# Editing a nanobody against an M23 peptidase

The target was a family M23 peptidase from Phyllobacteriaceae.

Target sequence: MKLSKRRLALPAVLTSVLLVSGCVPQEHGWASVYKPAQFPKISVKMPANAPSISQEFLFTTNDAKHLGIDVIGKVGDPVIVVAAGWVARSYSEPMYGNRVVIEHGPDANGKRTVTVYKHLKDRLVTEGAMVARGQQIATLGTTGLLGGGIPHLHFELFRQAGGQGEVSADPHLYWVDGVGQVTCFDPAAVYDFSSFRMTYPVRCRGN

Starting nanobody, numbered sequentially along the chain: QVQLQESGGGLVQPGGSLRLSCAASGTDYIPLLLGWYRQAPGKERELVASILDDGGATYAESVEGRFTISRDNVKNTLYLQMNSLKPEDTAMYYCRDIETGSWGQGTQVTVSS

Predicted complex (target, then binder):
């Protein structure tokens, strides 16, 4: 009944960015262990060749909650889709910059998943296009005010809960290899699952 | 919303074994991700093992090699086979549908001579 889920066009303003990028010494194989808003904590295991995660789901700064994960990288790095689906939206807006929205459809239990890729430099796919797991859909950038000028991918996942609409969820629940087990896309692997499972939204070294 | 009911806890001597069961009901779908958690007195609840709908399992380091998680998707039941039990395994054990966050009420495991 609440009216207007407001369109939060307004900013969470501040800035997860200011804390983390200065404190991550490795560009690969590292993930932030700070998850104060989660209970029980998810232990994250990063492949050594995976670009590091600099900020986690529900990290809180100045009462603003981080509704995804931040993956560090360089401007122009490939951004790849985490699972097969189609491009629902591809657009730009002031706070999050260039962004792509991928729908993955209902899985065998009828639950829909949507993933969102933000702060992109280039968007390489058009609305309505089908995309395969691991397909490049964009390049990593710094766009949008909330990108803070620091190259990273802000990745969000929305999952249908209980037959209602999609709600924001911790991406660490859905890796191919299990809870917290960040899984690089491997083009030689077979990914044949009845339920939604995802691989990392950027290329890992050597893949 | 899924309803979860654990069973199979009890008192056992060090080196012994127990098998925990968790019946899931109240839904017509197969949960993507189920897990066993445990909480010892004075400690936070921690993940012991999790299992995907196709049987892919992940274990906490402290139990790997001793515990085996499994599931029967026809009966919608989750299991934990606990071997070589140690006093530090003493805890309340909880079944969880990890995706939805639903918990069972727990079953006590006590490892004591």
């Amino acid at each position: 009944m609440k009216l207007s889920k407001r369109r939060l066009a307004l900013p969470a303003v501040l800035t997860s960015v200011l804390l983390v990028s200065g404190c991550v010494p490795q560009e690969h194989g590292w993930a932030s262990v700070y998850k104060p808003a989660q209970f029980p904590k998810i232990s994250v295991k990063m492949p050594a060749n995976a670009p590091s995660i600099s900020q986690e789901f529900l990290f809180t700064t100045n009462d603003a909650k981080h509704l995804g994960i931040d993956v560090i990288g360089k401007v122009g790095d490939p951004v790849i889709v985490v699972a097969a689906g189609w491009v629902a939206r591809s657009y730009s807006e002031p706070m999050y910059g260039n962004r792509v929205v991928i729908e993955h459809g209902p899985d065998a239990n009828g639950k829909r998943t949507v993933t969102v890729y933000k702060h992109l430099k280039d968007r390489l796919v058009t609305e309505g296009a089908m995309v395969a797991r691991g397909q490049q859909i964009a390049t990593l950038g710094t766009t949008g005010l909330l990108g803070g000028g620091i190259p990273h991918l802000h990745f969000e996942l929305f999952r249908q809960a209980g037959g209602q609409g999609e709600v924001s969820a911790d991406p660490h629940l859905y890796w191919v290899d299990g809870v917290g087990q960040v899984t690089c896309f491997d083009p030689a692997a077979v990914y044949d699952f009845s339920s939604f499972r995802m691989t990392y939204p950027v290329r890992c070294r050597g893949n | 919303q899924v309803q979860l009911q654990e069973s199979g806890g009890g008192l056992v001597q060090p080196g012994g074994s127990l098998r925990l069961s968790c019946a899931a009901s109240g839904t017509d779908y197969i949960p993507l991700l189920l897990g066993w958690y445990r909480q010892a007195p004075g400690k936070e609840r921690e993940l012991v093992a999790s299992i995907l709908d196709d049987g892919g399992a992940t274990y906490a380091e402290s139990v790997e090699g001793r515990f085996t998680i499994s599931r029967d998707n026809v009966k919608n039941t989750l299991y934990l086979q606990m071997n070589s039990l140690k006093p530090e395994d003493t805890a309340m054990y909880y079944c969880r549908d990890i995706e939805t966050g639903s918990w069972g009420q727990g079953t006590q495991v006590t490892v004591s001579s």

All structures and outcomes here were computed, and none was measured in an experiment.

## T58Q

T58Q, in the binder's CDR2, ranked worse than the starting design and was dropped. Threonine had hydrogen-bonded to the backbone of target D177 and rested against target Q181. Glutamine may have carried its polar group too far out, but the mutant could not be placed confidently enough to tell.

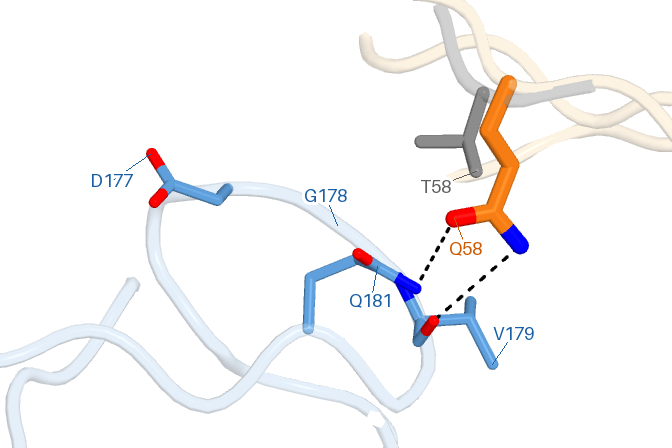
T58Q near target D177, V179 and Q181, with the old side chain gray, the new one orange and target residues blue. These views use one predicted model apiece and draw its polar contacts as dashes; the text counts only contacts that most of the models share.

## D53A

The CDR2 edit D53A was predicted to destabilize the complex greatly and was discarded. Aspartate had formed a hydrogen bond with target S195 and a salt bridge with target R197. Alanine's methyl group can do neither, which may explain why no reliable pose emerged.

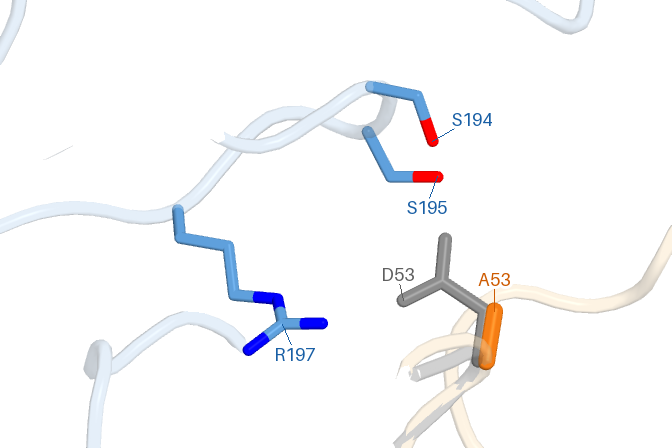
D53A laid onto the earlier design's pose, beside target S194, S195 and R197.

## L52F

With L52F in CDR2, the modelled interface improved greatly, and this mutant became the working design. Leucine had lain against target R197. Phenylalanine kept that contact and also reached target Y174, suggesting that a flat aromatic ring filled the space better. Elsewhere, binder L47 met target V179, while binder D53 lost its salt bridge to target R197.

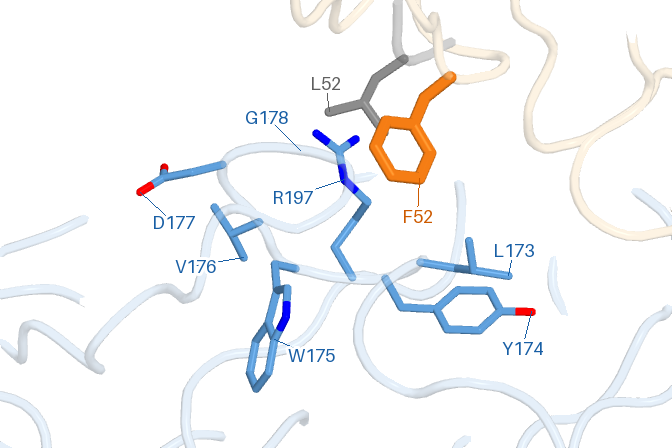
L52F among target residues including L173, Y174 and R197.

## F52L/G56R/I98L

The mutant F52L/G56R/I98L ranked far worse than the working design and was set aside. Its pose was uncertain. Restoring leucine at binder position 52 undid the previous gain and probably contributed. Binder G56 had made no steady contact and I98 had only grazed target L173, so the effects of replacing them remained unclear.

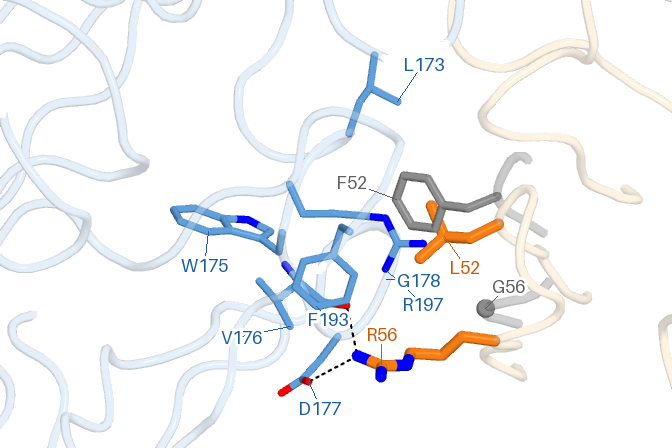
F52L and G56R near target V176, D177 and R197.

## P31L/F52W/D54L

For P31L/F52W/D54L, the predicted effect was strongly negative, and none of the edits was kept. Binder P31 had no steady partner, but the other edits enlarged the ring beside target Y174 and removed binder D54's salt bridge to target R197. Either could have hurt, and there was no dependable pose to inspect.

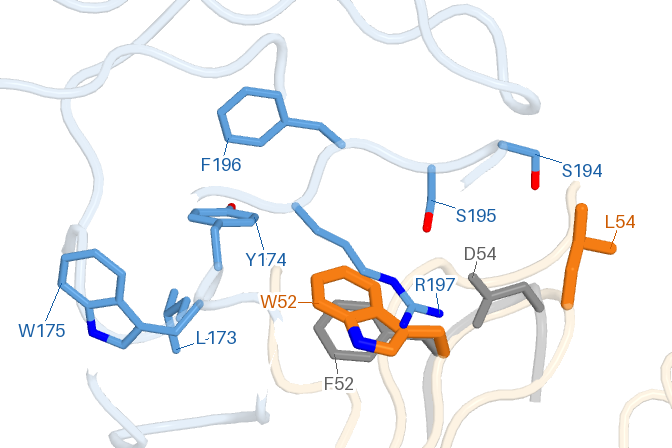
F52W and D54L near target Y174, S195 and R197.

## Y29N/I30K/L33I

The CDR1 mutant Y29N/I30K/L33I ranked about the same, so the working design stood. Binder position 29 stopped touching target N109, and position 30 lost its backbone hydrogen bond to it. Isoleucine at 33 preserved leucine's hydrophobic contacts with target L173 and V179. Binder L47 left target V179, while binder D53 gained a hydrogen bond to target N109, perhaps offsetting the losses.

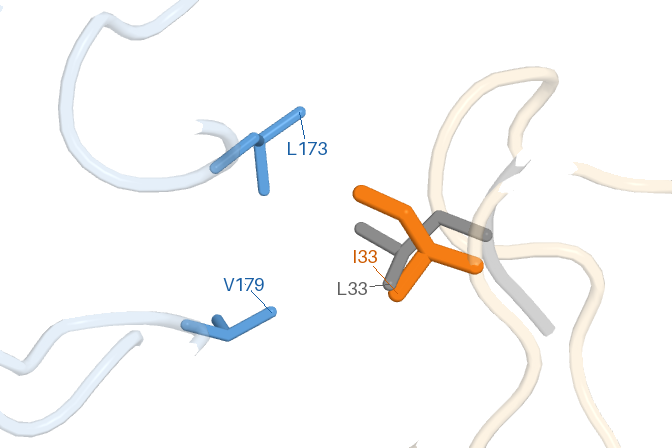
L33I beside target L173 and V179.

## G56K

G56K, in CDR2, was predicted to stabilize the complex and joined L52F in the working design. Where glycine had no steady contact, lysine lay against target D177. A positive charge near that acid plausibly helped, although no salt bridge appeared.

Binder Y29 also met target K111, and binder D53 hydrogen-bonded to target N109. In exchange, binder L47 left target V179, and binder T58 lost its bond to the backbone of target D177.

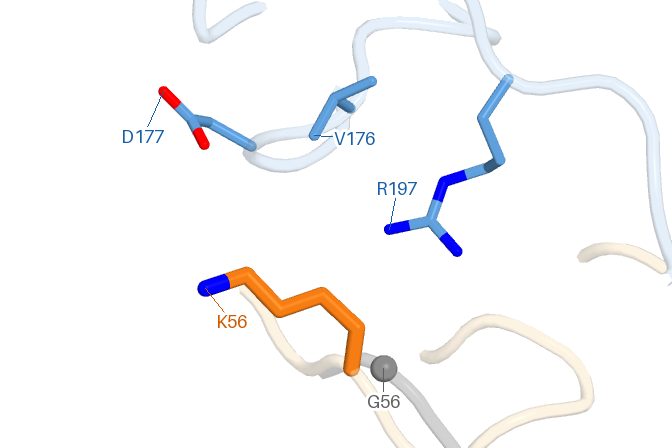
G56K with target V176, D177 and R197.

## D54A

The modelled interface deteriorated sharply with the CDR2 edit D54A, which was dropped. Alanine removed the carboxylate that had paired with target R197, and the binder no longer had a convincing pose. Made alone, this edit suggested that the salt bridge was an important anchor.

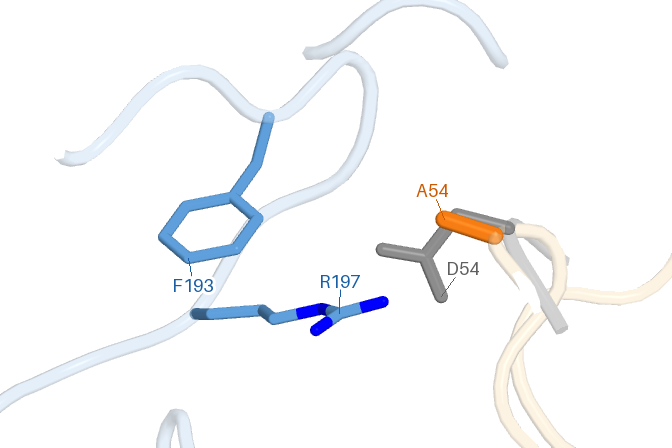
D54A beside target F193 and R197.

## Y29F/P31T/I98L

Y29F/P31T/I98L ranked better, and all three edits entered the working design. In CDR1, binder F29 gave up tyrosine's contact with target K111. Binder T31, unlike proline, settled against target N109 and made a backbone hydrogen bond to target K111. In CDR3, binder L98 kept isoleucine's contact with target L173 and added target V179.

Binder S50 and F52 also reached target V179, binder D53 hydrogen-bonded to target S194, and binder L32 left target Y174. This mutant alone could not show which edit deserved the credit.

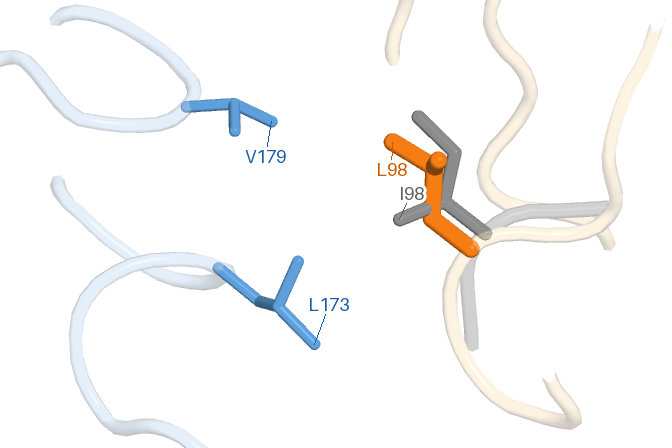
I98L beside target L173 and V179.

## L98T

L98T had a negative predicted effect, so leucine stayed. It had spanned target L173 and V179, whereas threonine only brushed L173. A shorter, more polar side chain seemed a poor match for this hydrophobic patch. Binder L47 gained contact with target V179 and a backbone-to-backbone hydrogen bond with target K41, without making up the difference.

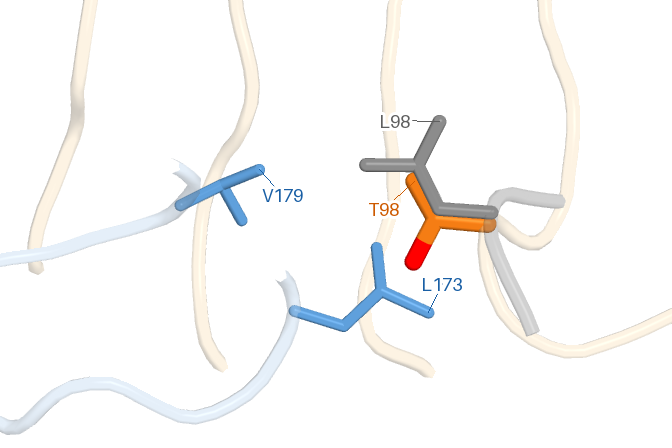
L98T beside target L173 and V179.

## F52V/T58L/L98F

Together, F52V/T58L/L98F ranked far worse and were rejected. They removed the binder's ring from target Y174, G178, V179 and R197, took away a hydroxyl beside target Q181, and added bulk near target L173. Lost packing and crowding were both possible, but no trustworthy pose emerged to distinguish them.

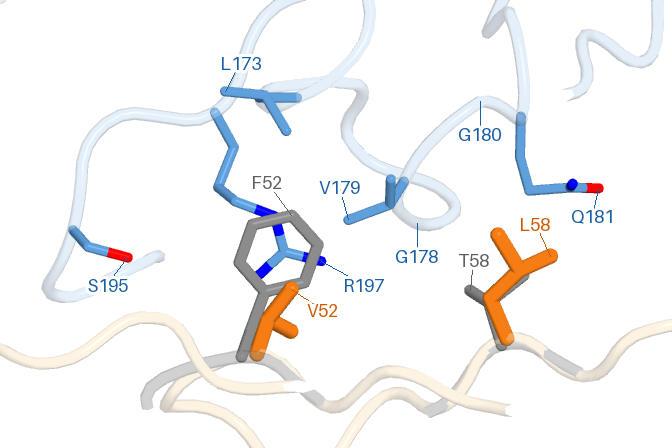
F52V and T58L laid onto the earlier design's pose, near target V179, Q181 and R197.

## T31P

The reversion T31P was predicted to destabilize the complex, and threonine was retained. Proline lost both the contact with target N109 and the backbone hydrogen bond to target K111. It lacks an amide hydrogen and restricts loop shape, either of which might explain this.

Binder I30 regained its backbone bond to target N109, and binder L32 returned to target Y174 and S195. However, binder F52 left target V179, and binder D53 lost its bond to target N109.

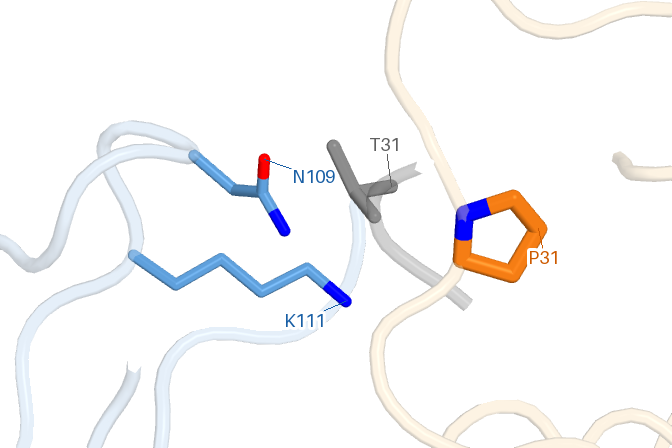
T31P beside target N109 and K111.

## L33Y/T58L/G101V

Under L33Y/T58L/G101V, the modelled interface deteriorated severely, leaving the working design unchanged. Tyrosine at binder position 33 abandoned target L173 and V179 for Y174 and S195, and hydrogen-bonded to the backbone of target F196. Binder L58 touched target V179 as well as Q181, and binder V101 pressed against target F39, which glycine had only skimmed.

Binder D53 traded its bond to target N109 for a salt bridge with target R197, and binder T31 lost its backbone bond to target K111. A disturbed CDR1 may have outweighed the new contacts, though no edit was isolated.

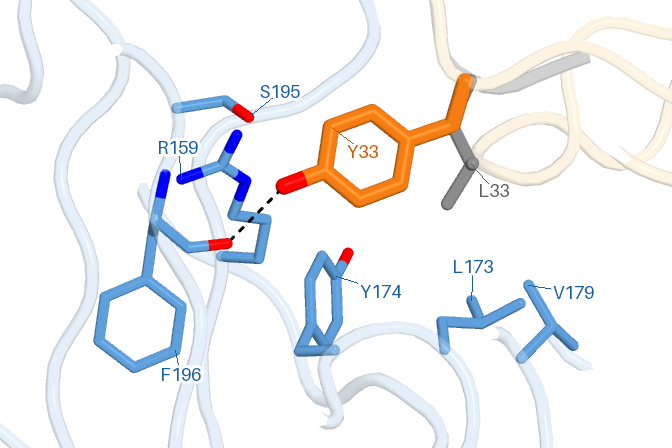
L33Y among target residues including L173, Y174, V179 and F196.

## T31N/S50T/F52I

T31N/S50T/F52I ranked worse and was not carried forward. Binder N31 kept threonine's contacts and added a hydrogen bond to target N109, while binder T50 stayed on target V179. Binder I52 held target G178 and R197 but lost Y174 and V179, making it a plausible suspect.

Nearby, binder K56 gained a hydrogen bond to the backbone of target V176, but binder D53 and D54 lost their bonds to target N109 and R197, respectively.

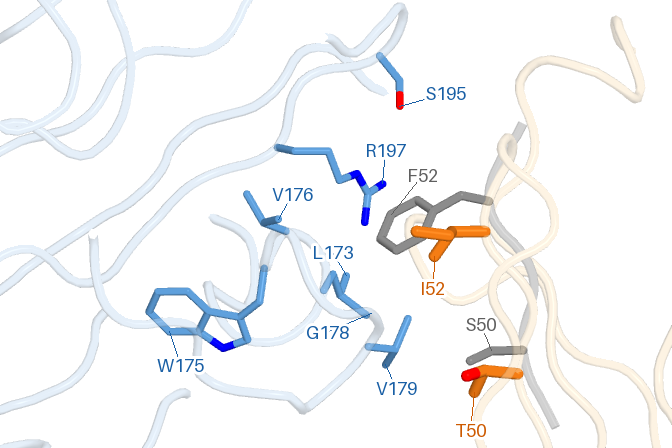
F52I and S50T near target G178, V179 and R197.

## F52W

On its own, F52W had a negative predicted effect and was dropped. Tryptophan kept target Y174 and R197 and reached S195, but lost G178 and V179. Being aromatic was apparently not enough, perhaps because the larger ring could not sit where phenylalanine had.

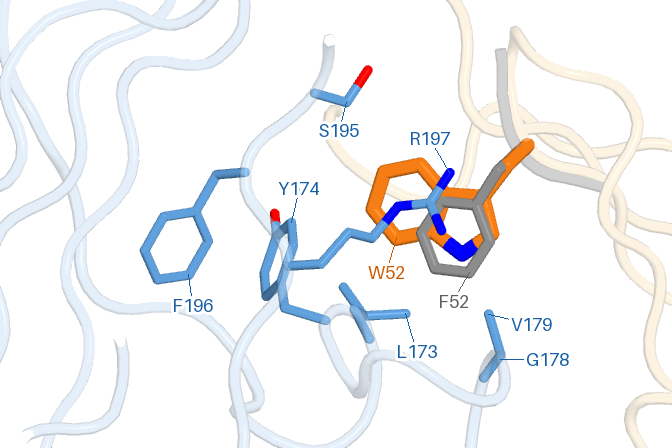
F52W among target residues including Y174, V179, S195 and R197.

## F52I

F52I alone ranked far worse, so phenylalanine remained. Of the ring's target partners, isoleucine retained only R197, suggesting that a short, branched side chain could not span the site. Binder K56 gained a salt bridge with target D177 and a hydrogen bond to the backbone of target V176, without rescuing the mutant.

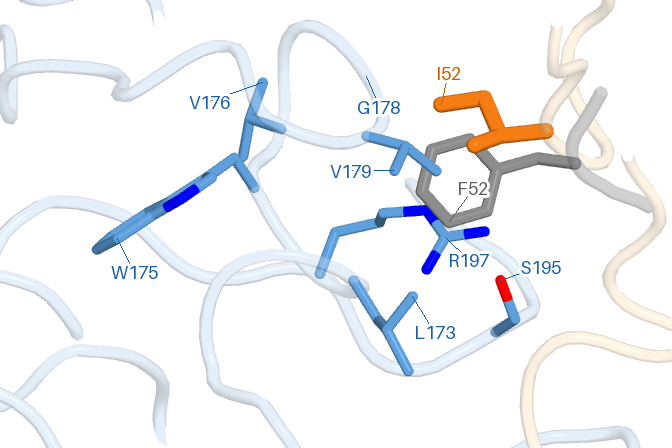
F52I near target G178, V179 and R197.

## The final design

The best design carried Y29F/P31T/L52F/G56K/I98L. It ranked far better than the start, and its interface was predicted with confidence.

Final sequence: QVQLQESGGGLVQPGGSLRLSCAASGTDFITLLLGWYRQAPGKERELVASIFDDGKATYAESVEGRFTISRDNVKNTLYLQMNSLKPEDTAMYYCRDLETGSWGQGTQVTVSS

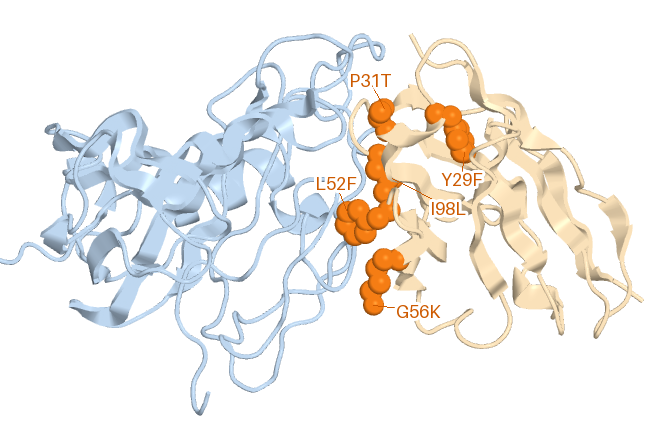
The final complex, with the target pale blue, the binder pale orange and side chains that differ from the start as orange spheres.

## What this target wants from a binder

The predictions favored close hydrophobic packing around target L173, Y174 and V179. Phenylalanine suited binder position 52 better than leucine, isoleucine or tryptophan. Leucine outranked threonine at 98, and leucine or isoleucine at 33 covered the same patch.

Around that core, they favored aspartates at binder positions 53 and 54, the first hydrogen-bonding to target N109, S194 and S195, the second pairing with target R197. They also preferred lysine at binder 56, beside target D177, and threonine over proline at 31. Binder E99 formed salt bridges with target K111 and R159, and binder framework residues Y37 and W103 rested on target P40, but no edit tested them.

The clearest things to avoid, by these predictions, were alanine at binder 53 or 54, replacing the phenyl ring at 52, a small polar residue at 98 and glutamine at 58. Contacts gained elsewhere did not make up for weaker packing at 52 or 98.